A binder for this site on the 4Fe-4S ferredoxin from Acidithiobacillus has to fit a chemically mixed surface, where strands, loops and a short helix put hydrophobic side chains next to charged ones and exposed backbone.

The target sequence is: MGANDDMDPLLKPQTPMHEQERTPEFTEATAPKGLQHNHRVKAGVWGRLTVLEGALRYCLEDGSGRHWVLRADDSVWIPPDVPHRVEFMGPTRFYLSFWH

The starting design, a helical minibinder of 81 residues, is: MNPYYSIIMSLVDIYFPDRGDPDVRRARRLVELYFRAYARGGGGGRRAMRRYQRQIEAILRRKAPAFLDLFRRLIRRLLAQ

Here is the predicted structure of the unmutated complex.
């Protein structure tokens, strides 16, 4: 179950979704810089961030101040076109997936 | 909007946050041209797509080989529709 499933309906898909692609696994050392500062998934698709080991904080940069801590086996939906970033809380393994 | 365009451009933002890098600017423009050719269709569209794809892949091979693999898979799915 995703970390933001019981939150604002706008933070989760309102229709059935199908996974289209996933990135390789990243660590805090290999994560592309684009994830750590004001990132957006383009309109028309949803992202999903899944933590495999360790912990990270998923932060919205929409002015709300909302954030979630994700640990092993936690996932969070990344709504299209909503600015966000990732902060690592120590050694972490994770990946992104894209859904339509 | 085409979902494959959205996924590819999201990956460009992830892997290439420096929009001032000439290679990044060129890759972004080539992806735009690729999808415009896709929308036009026909034999001319397909020839143009192949040219753009080769140029995109050359950039990805140098700068982000993991992204090259993703890009190829996404294009295969796009063309299989």
């Amino acid at each position: 179950m995703g970390a933001n499933d019981d939150m604002d309906p706008l933070l989760k898909p309102q229709t059935p979704m199908h996974e289209q692609e996933r990135t390789p696994e990243f660590t805090e050392a290999t994560a592309p810089k684009g994830l750590q500062h004001n990132h957006r998934v383009k309109a028309g698709v949803w992202g999903r961030l899944t933590v495999l080991e360790g912990a990270l904080r998923y932060c919205l940069e929409d002015g709300s101040g909302r954030h979630w801590v994700l640990r092993a086996d936690d996932s969070v939906w990344i709504p299209p076109d909503v600015p966000h970033r990732v902060e690592f809380m120590g050694p972490t393994r994770f990946y992104l997936s894209f859904w339509h | 909007m085409n979902p494959y365009y959205s996924i590819i451009m999201s990956l460009v933002d992830i892997y290439f946050p420096d929009r001032g890098d000439p290679d990044v600017r060129r890759a972004r423009r080539l992806v735009e041209l690729y999808f415009r050719a896709y929308a036009r269709g026909g034999g001319g569209g397909r020839r143009a797509m192949r040219r753009y794809q080769r140029q995109i892949e050359a950039i990805l091979r140098r700068k982000a080989p993991a992204f090259l693999d993703l890009f190829r898979r996404l294009i295969r799915r796009l063309l299989a529709q």

All structures and binding effects described here are computed, not measured.

The L70R mutant is predicted to bind far less avidly than the starting design. Leu70, on binder helix 4, lies against the target's Glu21, Thr23 and Pro24. Arginine keeps those neighbors and adds a hydrogen bond to the target's Arg22 backbone, while binder Tyr15 loses target Pro32. The new bond probably cannot repay the cost of partly burying a charge.

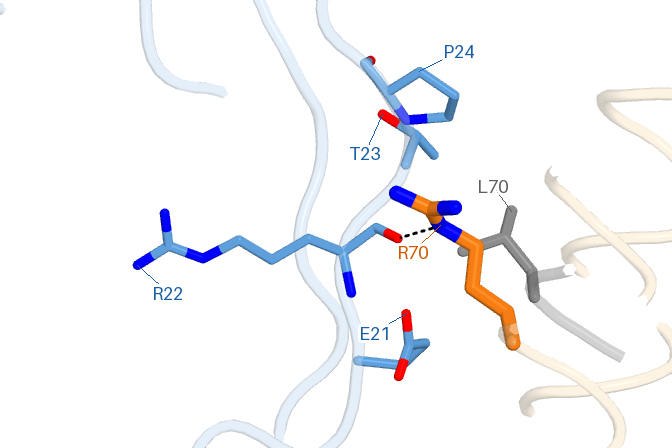
L70R beside target Glu21, Arg22, Thr23 and Pro24, with the old side chain gray, the new one orange and target residues blue. The close-ups each come from a single predicted structure, whose polar contacts are dashed; the text follows the consensus of the predictions, so the two can differ.

With S6E+Y15F, both on helix 1, binding is predicted to be poorer. Glu6 gives up the serine's hydrogen bond to the target's Ala43 backbone and rests against Lys42 and Val45. Phe15 keeps target Pro32 but loses Phe26. Either edit could be responsible.

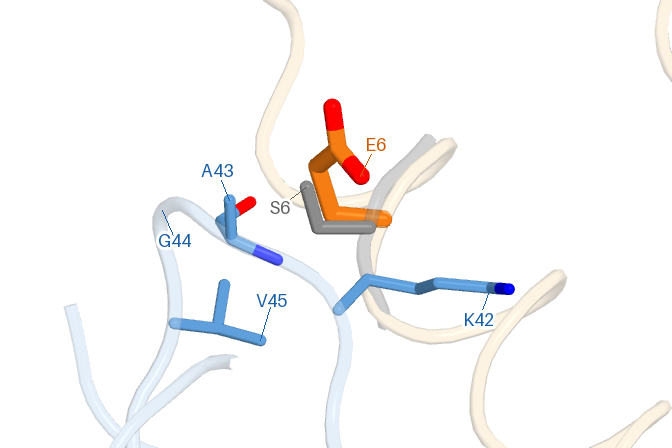
S6E with target Lys42, Ala43, Gly44 and Val45.

S6D is computed to stabilize binding and is carried forward. Aspartate also forfeits the Ala43 hydrogen bond, but settles against the target's Lys42, Gly44 and Val45. A short acidic side chain may suit the nearby lysine, although no salt bridge appears.

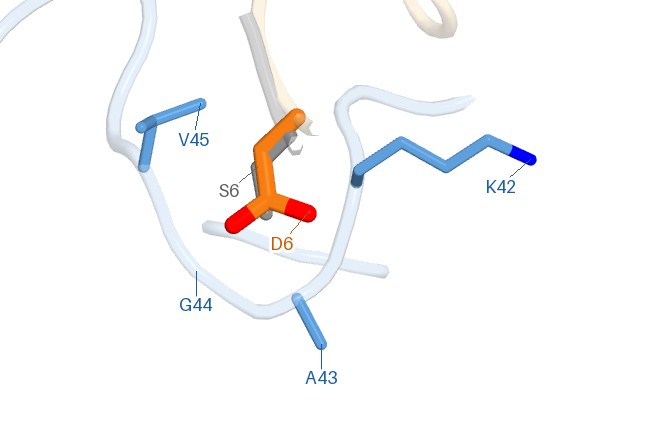
S6D beside the target loop from Lys42 to Val45.

When Y15D is introduced, the modelled complex is much weaker than that of the best design so far. Asp15 still touches target Pro32, but a carboxylate is presumably a poor substitute for an aromatic ring against proline. Binder Phe67 gains contacts nearby, and binder Asp13 loses its salt bridge to target Lys42.

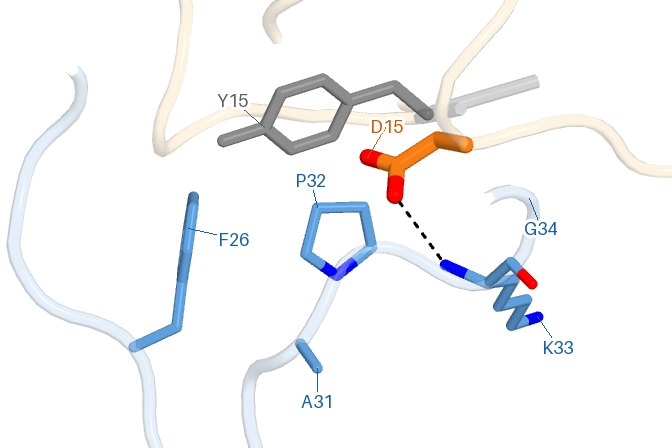
Y15D with target Phe26, Pro32 and Gly34.

I14A raises predicted affinity and joins S6D in the best design so far. On helix 1, Ile14 touches the target's Pro32, Gly34, Leu35 and His39. Alanine keeps Pro32, Leu35 and the main-chain hydrogen bond with Gly34, though the binder's Asp13 salt bridge goes. Perhaps a small residue lets the helix seat more comfortably.

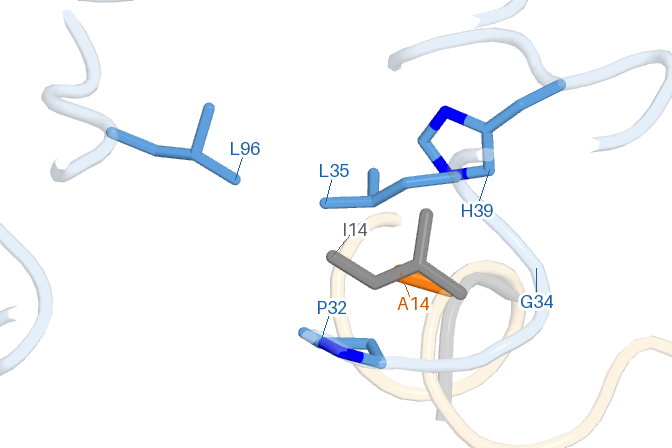
I14A among target Pro32, Gly34, Leu35 and His39.

The L11N+R77N mutant is expected to bind far less avidly. Asn11, on helix 1, puts a polar amide where leucine met target Phe98. Asn77, on helix 4, reduces a salt bridge with target Glu21 to a hydrogen bond. Binder Tyr4 also loses its hold on target Gln20 and Glu21. Both edits look costly, but this pair cannot separate them.

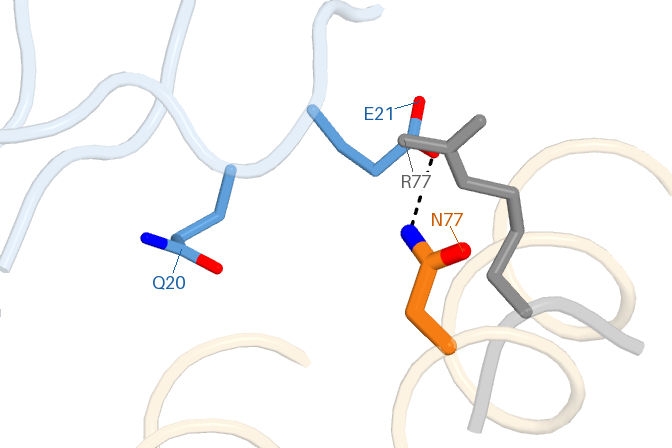
R77N with target Gln20 and Glu21.

With I7R, binding is expected to be far poorer. Ile7, on helix 1, sits against the target's Gln20, Glu21 and Phe98. The mutant cannot be placed reliably on the target, so its contacts are unknown; a long, charged side chain plausibly does not fit here.

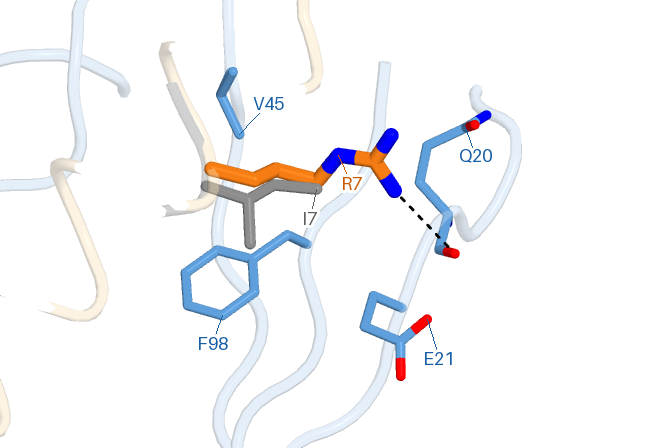
I7R with target Gln20, Glu21, Val45 and Phe98.

A14M+F16S is computed to destabilize binding severely. Met14 reaches the target's His39 and Leu96 but leaves Leu35. In the binder's loop, Phe16 has no consistent target contact, and serine only grazes target Gly34. The binder's Tyr4 contacts are lost again.

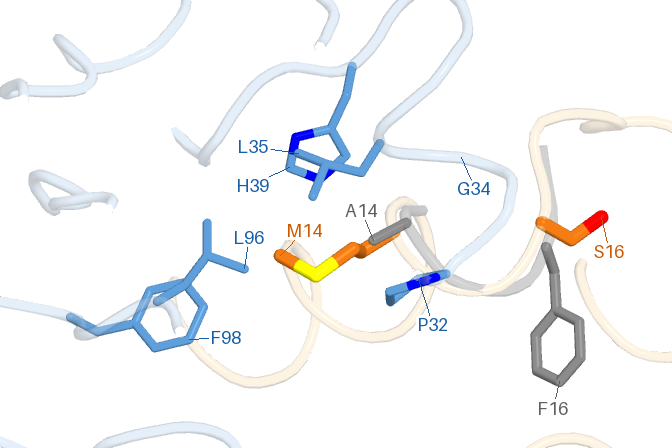
A14M+F16S near target Pro32, Gly34, Leu35, His39 and Leu96.

When A14M is introduced alone, the modelled complex is weaker than with alanine. Methionine keeps the alanine's contacts and adds target Phe26, His39 and Leu96, yet binder Tyr4 loses target Gln20. As with isoleucine, bulk here may disturb the seating of the helix. The larger loss in the double mutant suggests that F16S does its own harm, possibly within the binder's fold.

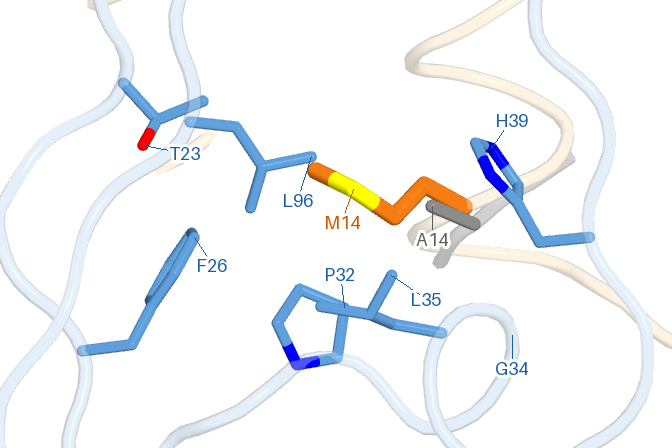
A14M among target Phe26, Pro32, Leu35, His39 and Leu96.

L11N alone sharply lowers predicted affinity. Asparagine still meets target Phe98, but binder Tyr4 comes away from target Gln20 and Glu21. An amide against a phenyl ring probably sheds water without finding a good hydrogen-bond partner. This edit could account for the earlier loss with L11N+R77N, leaving the effect of R77N unresolved.

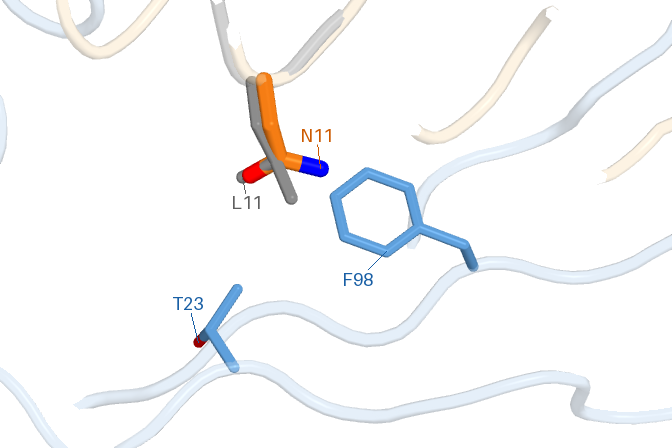
L11N with target Thr23 and Phe98.

The P3N mutant is predicted to bind about as well as the best design so far, and is not kept. Pro3, at the start of helix 1, leans on target Gln20 and His100, whereas asparagine only brushes these and Gly44. Those contacts seem to contribute little.

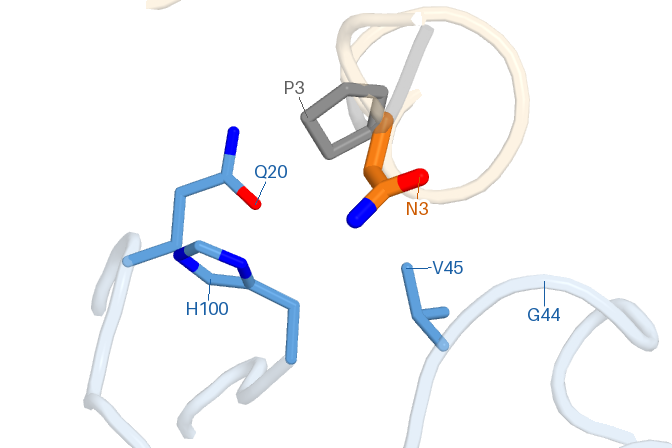
P3N near target Gln20, Gly44 and His100.

With L74R, binding is predicted to be much poorer. Leu74, on helix 4, rests against target Glu21. Arginine adds a salt bridge to it and a hydrogen bond to the target's Gln20 backbone, but binder Tyr4 loses its hydrogen bonds to both residues. The arginine may be displacing better interactions than it supplies.

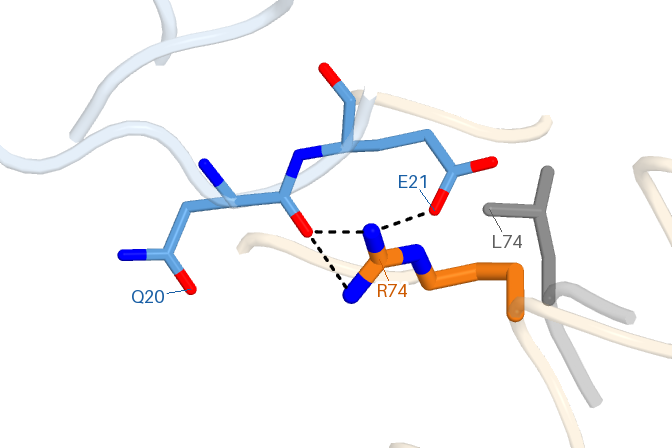
L74R with target Gln20 and Glu21.

D13S is computed to be neutral for binding, so Asp13 stays. In the best design so far, this helix 1 residue only skims the target's Gly34, His39, Arg40 and Lys42. Serine skims all but the lysine, consistent with a peripheral position.

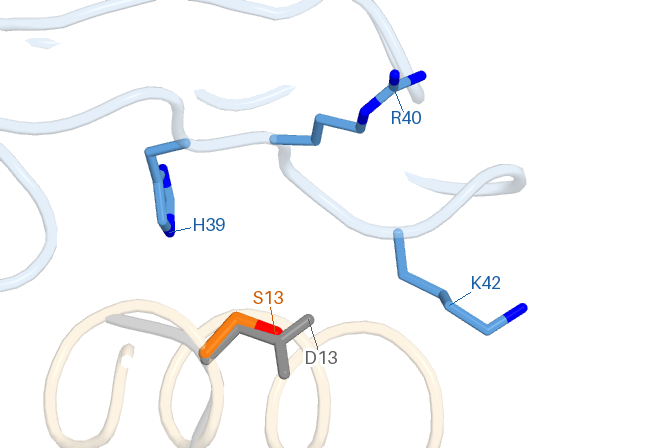
D13S near target His39, Arg40 and Lys42.

When D6M is introduced, the modelled complex is about as tight as before, and Asp6 is retained. Methionine lies against the same target residues, Lys42, Gly44 and Val45. That an uncharged side chain does as well argues against charge as the explanation for the S6D gain.

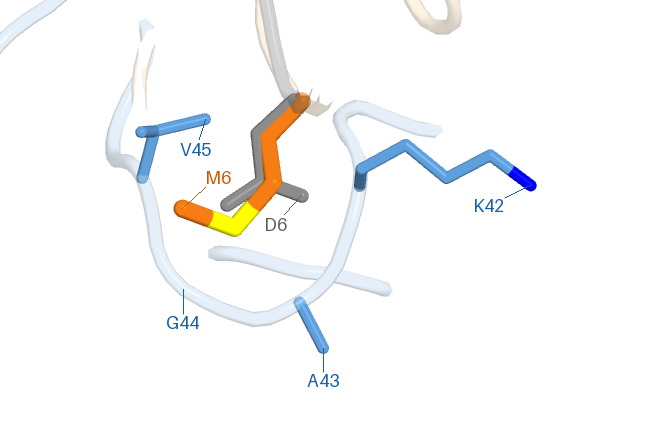
D6M beside target Lys42, Gly44 and Val45.

S10E+R28Q lowers predicted affinity steeply. Ser10, on helix 1, hydrogen-bonds to the target's Lys42 backbone; glutamate bonds to His39 instead and reaches Phe98, while binder Asp6 and Ala14 lose contacts. On helix 2, Gln28 removes a positive charge near target Lys42, which ought to ease repulsion. Crowding by Glu10 is the likelier cause, though neither edit is tested alone.

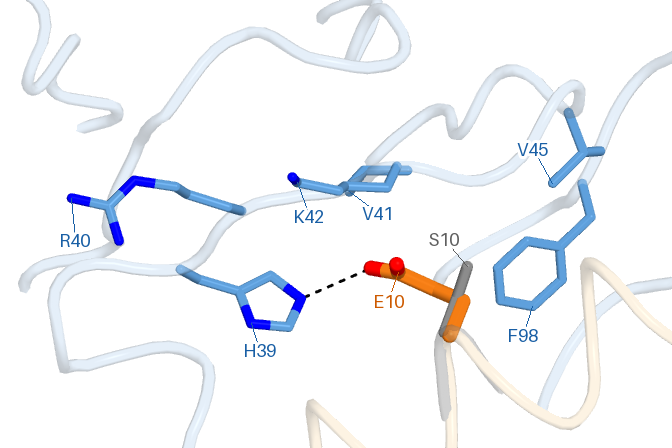
S10E among target His39, Val41, Lys42 and Phe98.

The D6S+S10T mutant is predicted to bind more avidly, and becomes the best design so far. Ser6 regains its hydrogen bond to the target's Ala43 backbone. Thr10 keeps the serine's contact with target Val41 and its bond to the Lys42 backbone, adding a backbone hydrogen bond to His39 and contact with Phe98. The binder's Asp13 salt bridge also returns. Since serine earlier trailed aspartate at position 6, threonine's extra methyl is a plausible source of the gain, but no mutant isolates it.

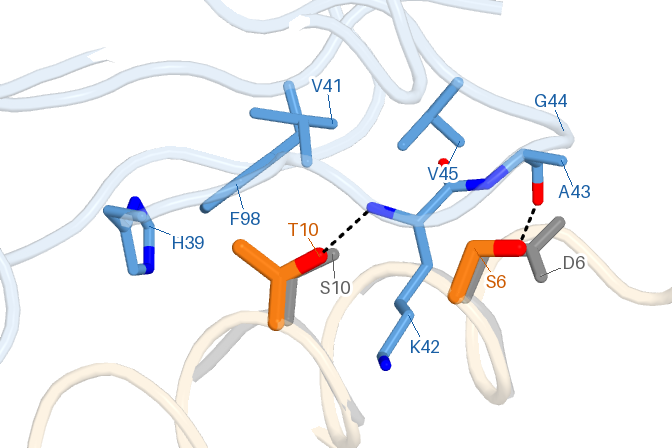
D6S+S10T with target His39, Val41, Lys42, Ala43 and Phe98.

With P3V, binding is expected to be comparable, and Pro3 stays. Valine keeps target Gln20 and His100 and picks up Val45, which binder Ile7 loses, so the exchange may simply cancel out.

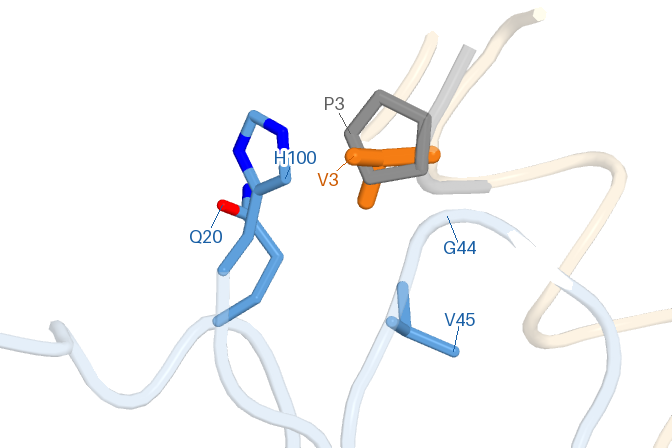
P3V near target Gln20, Val45 and His100.

The best design overall is the start with S10T+I14A, position 6 having returned to serine, and it is predicted to bind far better than the starting design.

Its sequence is: MNPYYSIIMTLVDAYFPDRGDPDVRRARRLVELYFRAYARGGGGGRRAMRRYQRQIEAILRRKAPAFLDLFRRLIRRLLAQ

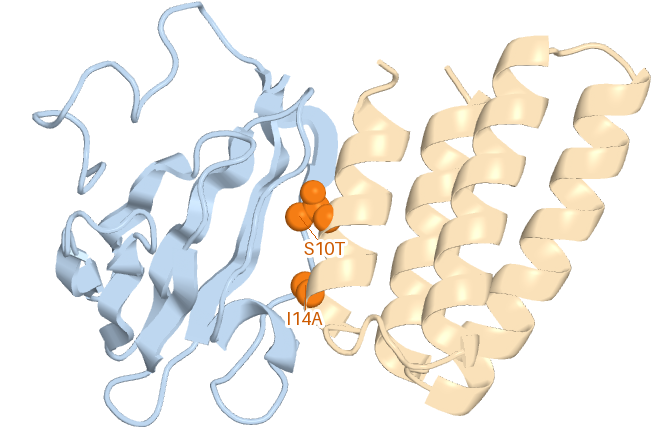
The final complex, with the target pale blue, the binder pale orange and the S10T and I14A side chains as orange spheres.

The predictions favor an interface carried by binder helix 1 and supported by helix 4. On helix 1, they favor hydrophobic Ile7 and Leu11 against target Phe98, a small hydroxyl-bearing residue at position 10 to meet the target's Lys42 backbone, alanine at 14 beside target Pro32 and Leu35, and tyrosine at 15. Binder Tyr4 is never edited, but its contacts with target Gln20 and Glu21 fade in several poorer mutants and look worth preserving. On helix 4, they favor leucines at 70 and 74, with Arg73 and Arg77 supplying salt bridges to target Glu21. Binder positions 3, 6 and 13 tolerate some variety. What the predictions discourage is bulk at 14, probably a long acid at 10, and charged or strongly polar replacements at 7, 11, 15, 70 and 74, even where these offer a new hydrogen bond or salt bridge.